Designing a nanobody against a winged helix-turn-helix protein

The target is a winged helix-turn-helix domain-containing protein from Natroniella, possibly a single domain of it: MKLNYKIWLENEQGERVMGKGLLALLSFIDQTGSINKAAKELEMSYRAAWGKLNKAEEELGYDLIERRSGGRGGGGSRLTEKGNNLLDKFNKFSKKVDQELNIMFLDFFDR

The starting nanobody, numbered sequentially along the chain: QVQLVESGGGSVQAGGSLRLSCAASGTTLSTYSIGWFRQAPGKEREGVAALLSWFGITYYADSVKGRFTVSLDNAKNTVYLQMNSLKPEDTALYYCAAIESGRLGLRRPSEYAYWGQGTQVTVSA

The two are predicted to dock like this:
Amino acid sequence: MKLNYKIWLENEQGERVMGKGLLALLSFIDQTGSINKAAKELEMSYRAAWGKLNKAEEELGYDLIERRSGGRGGGGSRLTEKGNNLLDKFNKFSKKVDQELNIMFLDFFDR
Amino acid sequence: QVQLVESGGGSVQAGGSLRLSCAASGTTLSTYSIGWFRQAPGKEREGVAALLSWFGITYYADSVKGRFTVSLDNAKNTVYLQMNSLKPEDTALYYCAAIESGRLGLRRPSEYAYWGQGTQVTVSA
């Protein structure tokens, strides 16, 4: 028997602002420096990737991707400082949740 | 004391497959960001694949995408690199590396806290 679960964050209106999909997209942009390459990694179109980013930025109230010349079109894209902070915080939070849930799972089901 | 030990290297003809293993002791790999690296003679060490263990998210260098797969077996505390459709260009010493926390994707070698000794992969034409 194995534990499986999902987590995501919502605003007070119940709109999703952060989850595994956005974390993966931001992570691949950080790794590759390219929204186009990140989109390919996630098997989505460049337009769909930008749609996801724009929606997240709208719900968060701040930019996640730097708006600079040379950054659009896939080559040279970078996360903003707030985008980096969100990525790091959600990573740390999710790691802690995973650890605690696995401890609880063992306490309830393998004892 | 954290230790990583790679195994599963060897010689294979082009088009063949190998599975590398990276077994950990002194810690639980599921709390780490894992990277696979390789170094060919006369070249710098380069990132091949990465795994963020608690999300199960993977990343691959363009040169191996579609051919290599990384996975984690929590019960055995072991990370695998399945290498299919091997090419002579894949010949290298392969290393696994781990960092307790960090971002997703391949990171610079200097950022990783723990390294194995490496296992040799040789692909003949």

All structures and outcomes here are computed predictions, and none has been tested by experiment.

The first design carries F55E + L104Q and, relative to the starting nanobody, is predicted to bind far worse. The binder's F55, in CDR2, had rested against target K20, L23, F90 and S94, and its L104, in CDR3, against target S27. The variant has no reliable placement on the target. Burying a charge beside L23 and F90 would be costly, but the loss of the leucine may also matter.

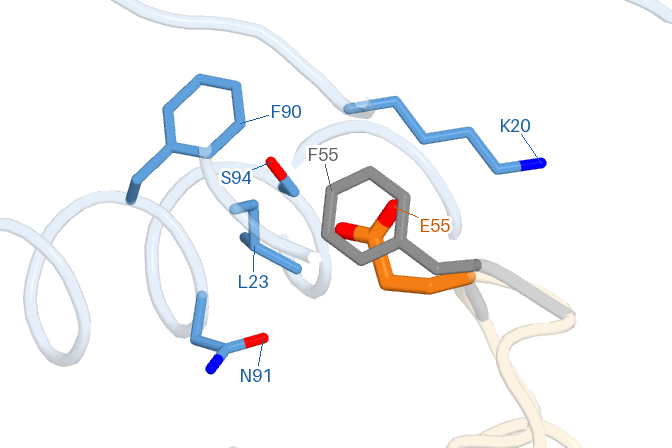
F55E laid onto the earlier design's pose near target K20, L23, F90, N91 and S94, with the old side chain gray, the new one orange and target residues blue. Only one of the repeated predictions is pictured each time, with dashes for its possible hydrogen bonds; the text goes by what most predictions agree on, which may be fewer bonds.

Following F55W + G105S, the complex shows greatly improved predicted binding. Tryptophan keeps the phenylalanine's packing and its backbone hydrogen bond to target K20, and adds a hydrogen bond to target N91. A large ring with a polar NH plausibly suits this nonpolar patch and its polar rim. In CDR3, S105 only grazes target Q31, but nearby the binder's R107 now bonds to the backbone of Q31 and its R108 pairs with target D30. Either mutation may contribute, and both enter the running best.

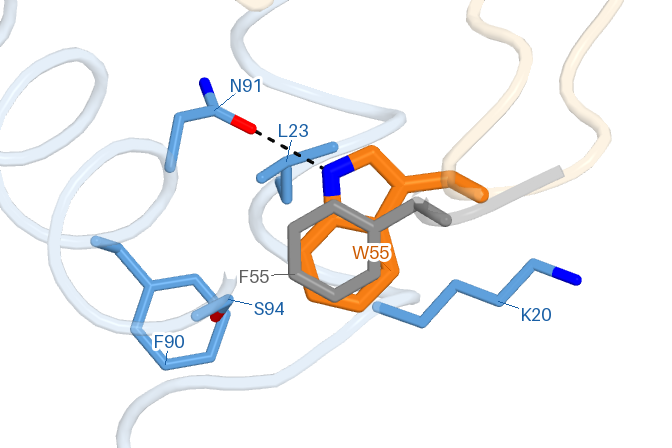
F55W with target K20, L23, F90, N91 and S94.

With Y59R + L104Q applied, binding is expected to be much reduced. The binder's Y59, in CDR2, had covered target F28, Q31, T32 and E41, while L104 lay against target S27, F28 and Q31. No dependable arrangement of the complex emerges. Both mutations put polar groups beside the F28 ring, which may explain the loss.

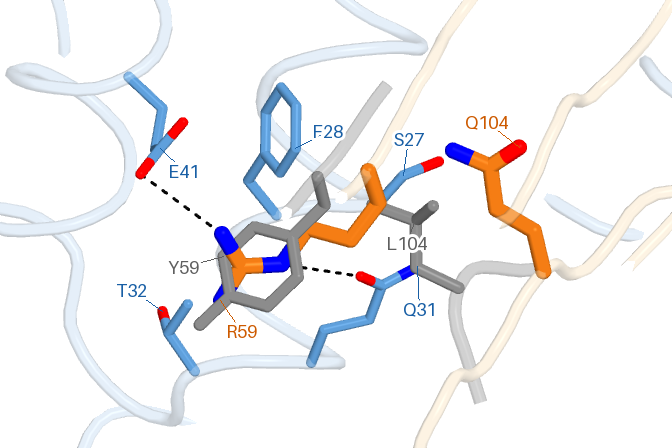
Y59R + L104Q with target S27, F28, Q31, T32 and E41.

In predicted binding, the Y59V + L104G variant is severely impaired. Valine still touches target F28 and Q31 but falls short of T32 and E41. Glycine gives up the leucine's packing, leaving a backbone hydrogen bond to Q31, and the binder's R103 loses its salt bridge to target D88. This surface seems to need bulk as well as nonpolar character.

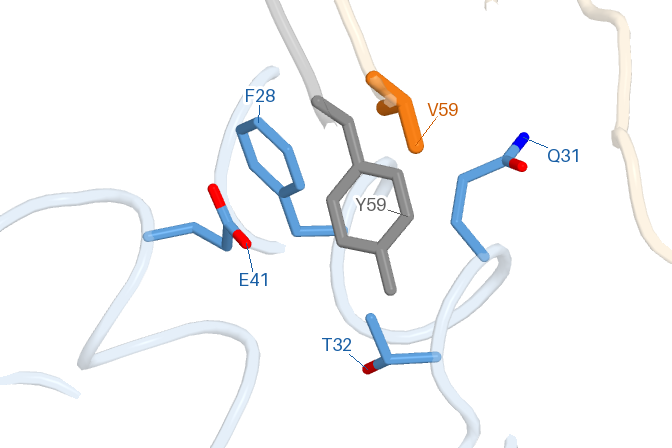
Y59V with target F28, Q31, T32 and E41.

The pair L106F + R107Q, both in CDR3, is predicted to destabilize the complex strongly. F106 keeps the backbone hydrogen bond to target Q31 and adds packing there. Q107 also touches Q31 but lacks the arginine's bonds to the backbone of target D30 and Q31. Farther away, the binder's W55 loses its bond to target N91, so the fit may have shifted as a whole.

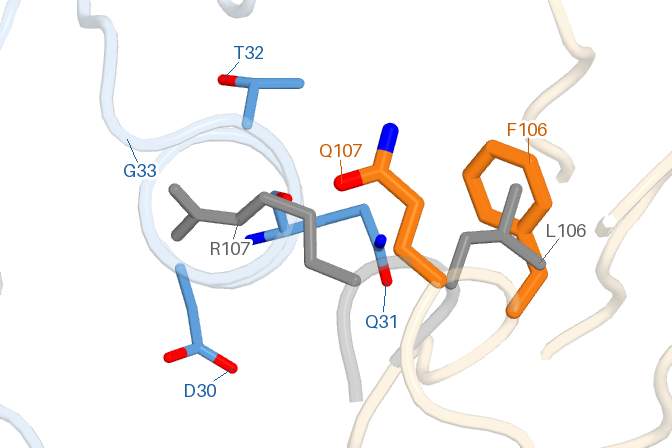
L106F + R107Q with target D30, Q31, T32 and G33.

Relative to the running best, R103P + R107Q is predicted to bind far worse. The binder's R103, in CDR3, had formed salt bridges with target D30 and D88, hydrogen bonded to N84 and leaned on L87. Proline makes no lasting contact, Q107 only skims target Q31, and the binder's L104 leaves target S27 and F28. Losing a positive charge between acidic residues is a likely cause, although proline may also distort the loop.

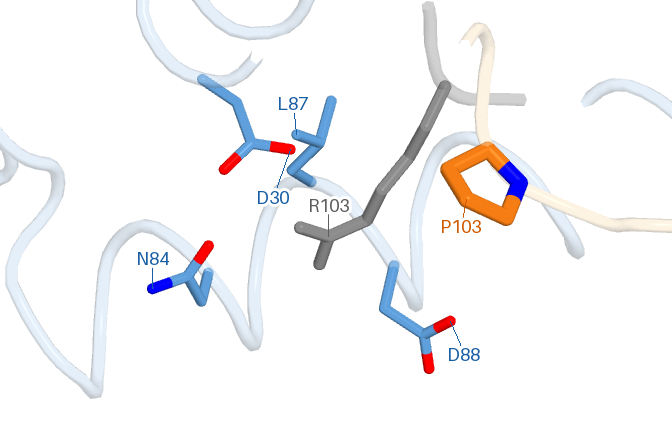
R103P with target D30, N84, L87 and D88.

Following I57L + L106F, the complex shows impaired predicted binding. The binder's I57, in CDR2, had touched target K20, A24 and F28, whereas leucine meets only A24. F106 retains the backbone bond to target Q31, but the binder's W55 loses its bond to target N91 and R108 its salt bridge to target D30. Both designs with F106 have fared poorly, hinting that a ring is awkward there.

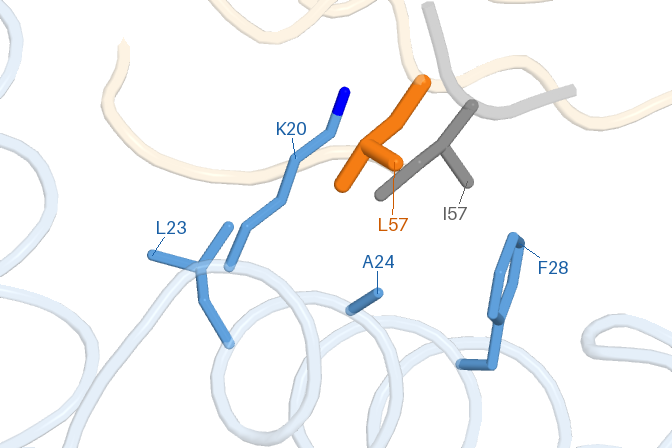
I57L with target K20, L23, A24 and F28.

With T58A + L106M applied, binding is expected to be reduced. Position 58, in CDR2, only brushes target F28 with either side chain, and M106 keeps the backbone bond to target Q31. The binder's L104 slips off target S27 and Q31, while its W54 and W55 gain bonds to target S94. These mixed changes offer no clear explanation.

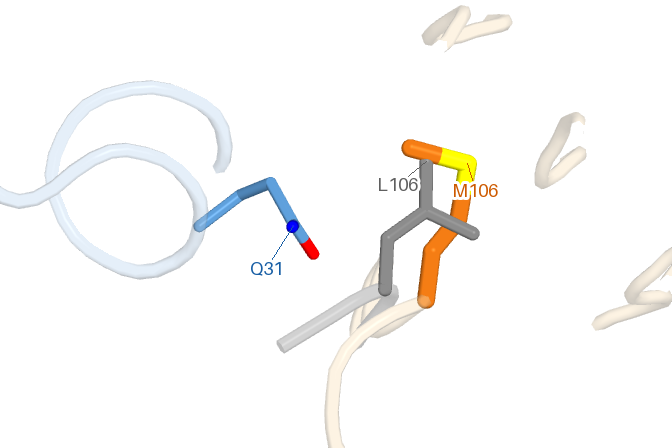
L106M with target Q31.

In predicted binding, the L104M + L106K variant is severely impaired. The binder's L104 had contacted target S27, F28 and Q31, and L106 had bonded to Q31 through its backbone, but the variant has no trustworthy bound position. Methionine is nonpolar yet unbranched and more flexible, and lysine adds a charge to an arginine-rich loop. Either could unsettle CDR3.

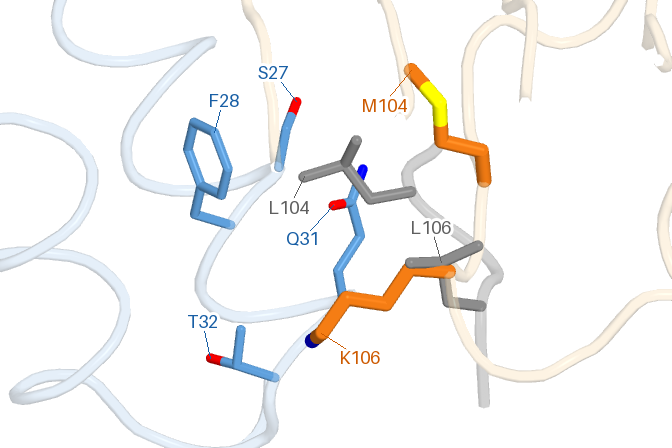
L104M + L106K with target S27, F28, Q31 and T32.

The pair L52M + R107I is predicted to destabilize the complex. In CDR2, methionine makes only glancing contact with target L23 and S27, as leucine did, and also with N91. I107 lies against target Q31 but cannot make the arginine's hydrogen bonds, and the binder's L104 loses contact with target S27 and Q31. The contacts do not show which mutation is responsible.

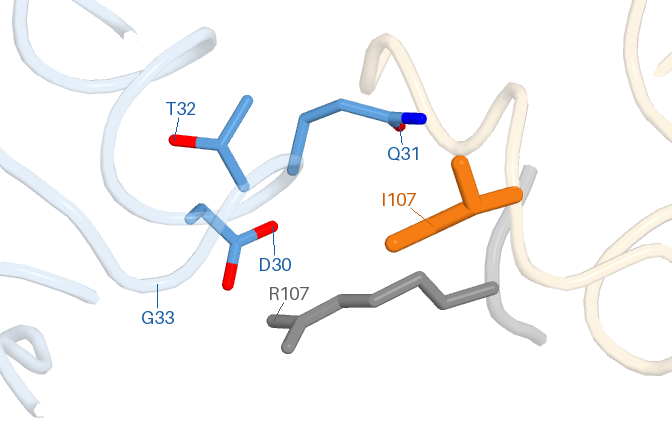
R107I with target D30, Q31, T32 and G33.

Relative to the running best, G102L is predicted to bind worse. This CDR3 position keeps its backbone hydrogen bond to target N91, and the new side chain adds packing against N91 and K92, while the binder's L104 leaves target S27. Glycine may permit a loop shape that leucine strains, outweighing the added contact.

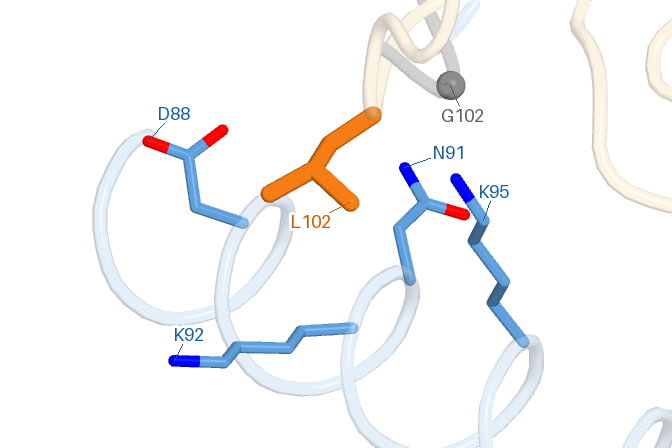
G102L with target D88, N91, K92 and K95.

Following I57L + L106I, the complex shows improved predicted binding. L57 touches target A24 and F28 but not K20, and I106 keeps the backbone bond to target Q31. The binder's W54 and W55 gain hydrogen bonds to target S94, and its S101 to target K95, although L104 leaves target S27 and Q31. This design differs from I57L + L106F only at position 106, so isoleucine is favored over phenylalanine there, perhaps because it shapes the loop better. Both mutations join the running best.

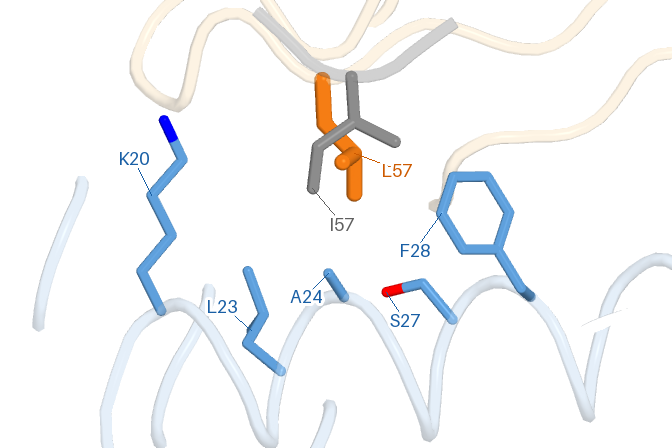
I57L with target K20, L23, A24, S27 and F28.

With R107A applied, binding is expected to stay at about the same level. Alanine gives up the arginine's hydrogen bond to the backbone of target Q31 and scarcely reaches that residue, and the binder's W55 loses its bond to target N91. These contacts appear dispensable here, which cautions against blaming the earlier losses on removal of R107. The running best keeps its arginine.

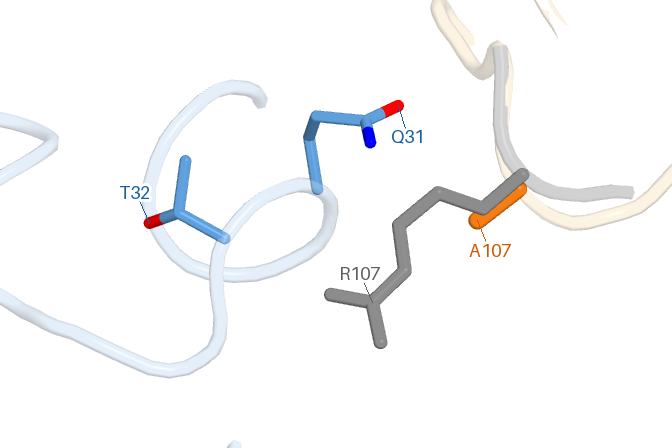
R107A with target Q31 and T32.

In predicted binding, the L57F + R103Y variant is severely impaired. F57 touches target K20 as well as A24 and F28, but the binder's W55 loses its backbone bond to K20. Y103 lies against target L87 and D88 without the salt bridges to D30 and D88 or the hydrogen bond to N84. As with proline, the missing charge is a plausible cause, though the larger ring at 57 may contribute.

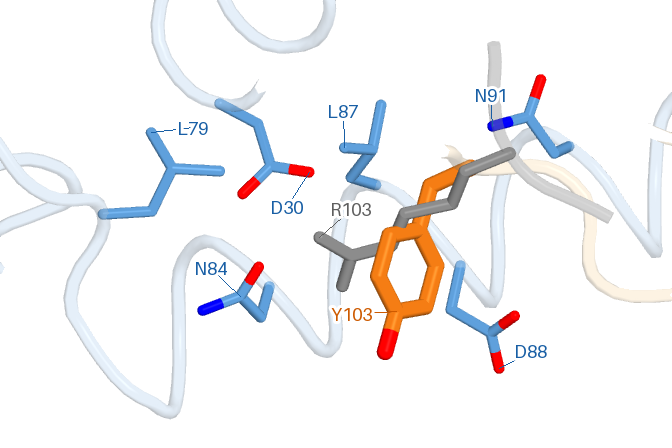
R103Y with target D30, L79, N84, L87, D88 and N91.

The single mutation W54L, in CDR2, is predicted to stabilize the complex. Tryptophan had spread across target N91, S94, K95 and D98 and hydrogen bonded to S94, whereas leucine touches only S94 and D98. The binder's T31 moves from target Q99 to D98, and its R107 gains a bond to the backbone of target D30, while the W55 bond to S94 and the S101 bond to K95 disappear. The smaller side chain may let the loops settle more comfortably. L54 enters the running best.

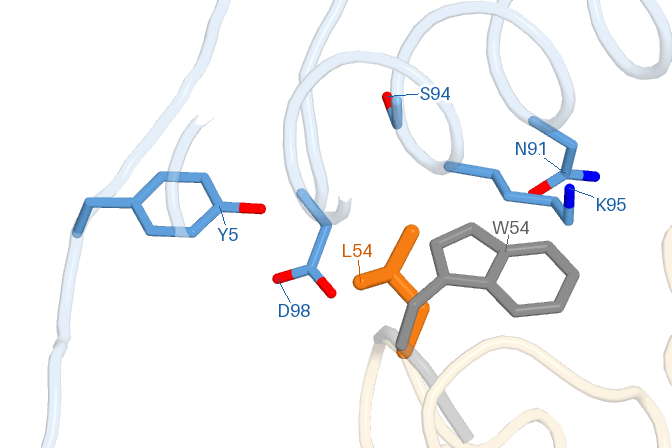
W54L with target Y5, N91, S94, K95 and D98.

Relative to the running best, Y32D is predicted to bind about the same. This CDR1 tyrosine had no lasting target contact. Aspartate forms a salt bridge with target K95, but the binder's E100 loses its own salt bridge to that lysine. One acidic partner seems simply to replace another, and the mutation is not kept.

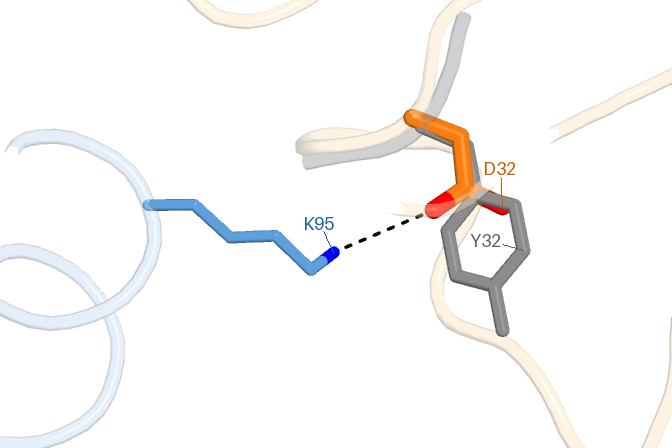
Y32D with target K95.

Following L104I, the complex shows impaired predicted binding. Isoleucine retains the contact with target F28 and adds Q31, but the binder's S101 no longer rests against target K92, nor its R103 against target D30. Branching closer to the backbone may displace these neighbors, suggesting that shape matters at 104 even between isomers.

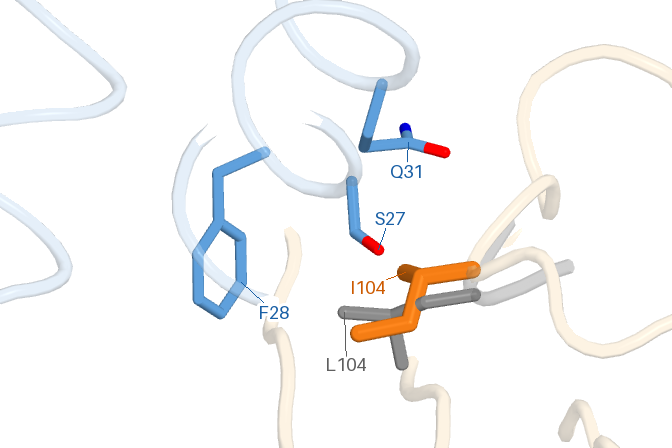
L104I with target S27, F28 and Q31.

With E100N applied, binding is expected to be reduced. This CDR3 glutamate had formed a salt bridge with target K95. Asparagine still touches the lysine and hydrogen bonds to it, but carries no charge, and the binder's T31, S101 and R103 lose packing against target D98, K92 and D30, respectively. Together with Y32D, this suggests that K95 prefers an acidic partner.

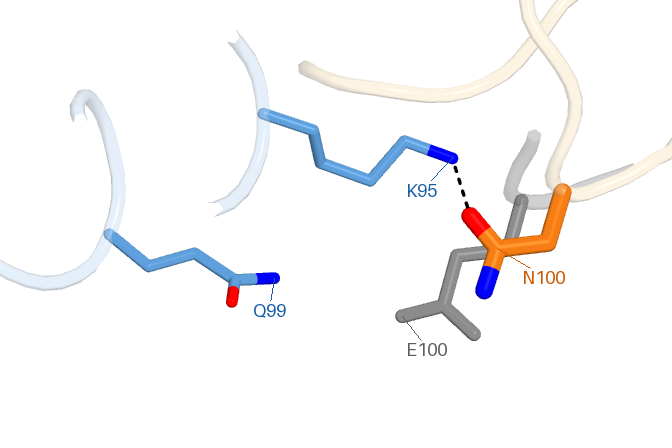
E100N with target K95 and Q99.

In predicted binding, the I99Y + S105G variant is impaired. Both positions are in CDR3: 99 has no persistent target contact before or after, and 105 only grazes target Q31. Yet the binder's R107 loses its bonds to the backbone of target D30 and Q31, and S101 leaves target K92. Serine may help hold the loop in shape, although the tyrosine could equally be the disturbance.

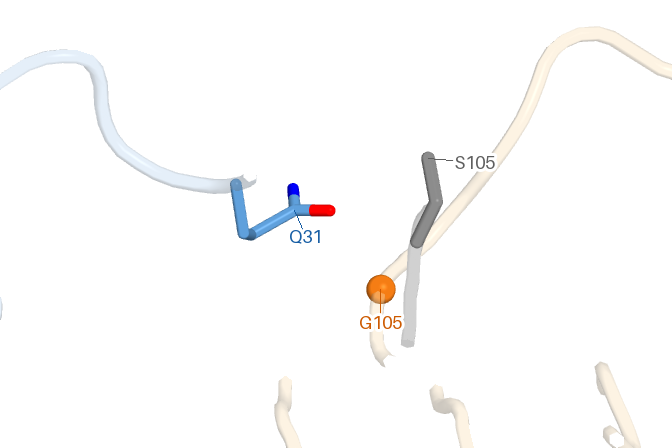
S105G with target Q31.

The best design overall carries W54L + F55W + I57L + G105S + L106I. Its interface is modelled with confidence, and it is predicted to bind far better than the starting nanobody: QVQLVESGGGSVQAGGSLRLSCAASGTTLSTYSIGWFRQAPGKEREGVAALLSLWGLTYYADSVKGRFTVSLDNAKNTVYLQMNSLKPEDTALYYCAAIESGRLSIRRPSEYAYWGQGTQVTVSA

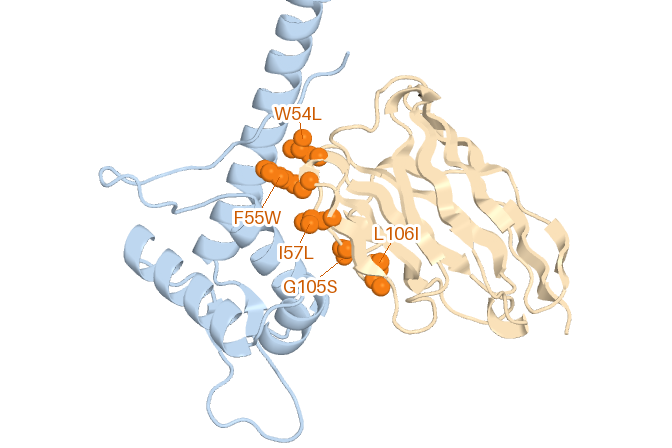
The whole final complex, with the target pale blue, the binder pale orange and the side chains that differ from the start as orange spheres.

The predictions favor a binder that covers the target's nonpolar patches and answers the charges around them. In CDR2, they favor tryptophan at 55 against target K20, L23, F90 and S94, with the smaller leucine at 54 beside target S94 and D98. An aliphatic residue at 57 suits target A24, and tyrosine at 59 spans target F28, Q31, T32 and E41, the last also paired with the binder's framework K65.

In CDR3, they favor arginine at 103 between target D30 and D88, leucine at 104 against target F28, and an acidic partner for target K95, supplied by E100. Glycine at 102, serine at 105 and isoleucine at 106 probably serve loop shape more than side-chain contact, while position 107 tolerates alanine.

The changes to avoid, on these predictions, are a charge at 55, a small or charged residue at 59, loss of the arginine at 103, replacement of the leucine at 104, and bulk at 102 or an aromatic ring at 106. Many of these were tried only in pairs, so their individual costs remain uncertain. Added contact alone is a poor guide: G102L touches more of the target and is predicted to bind worse, while W54L touches less and is predicted to bind better.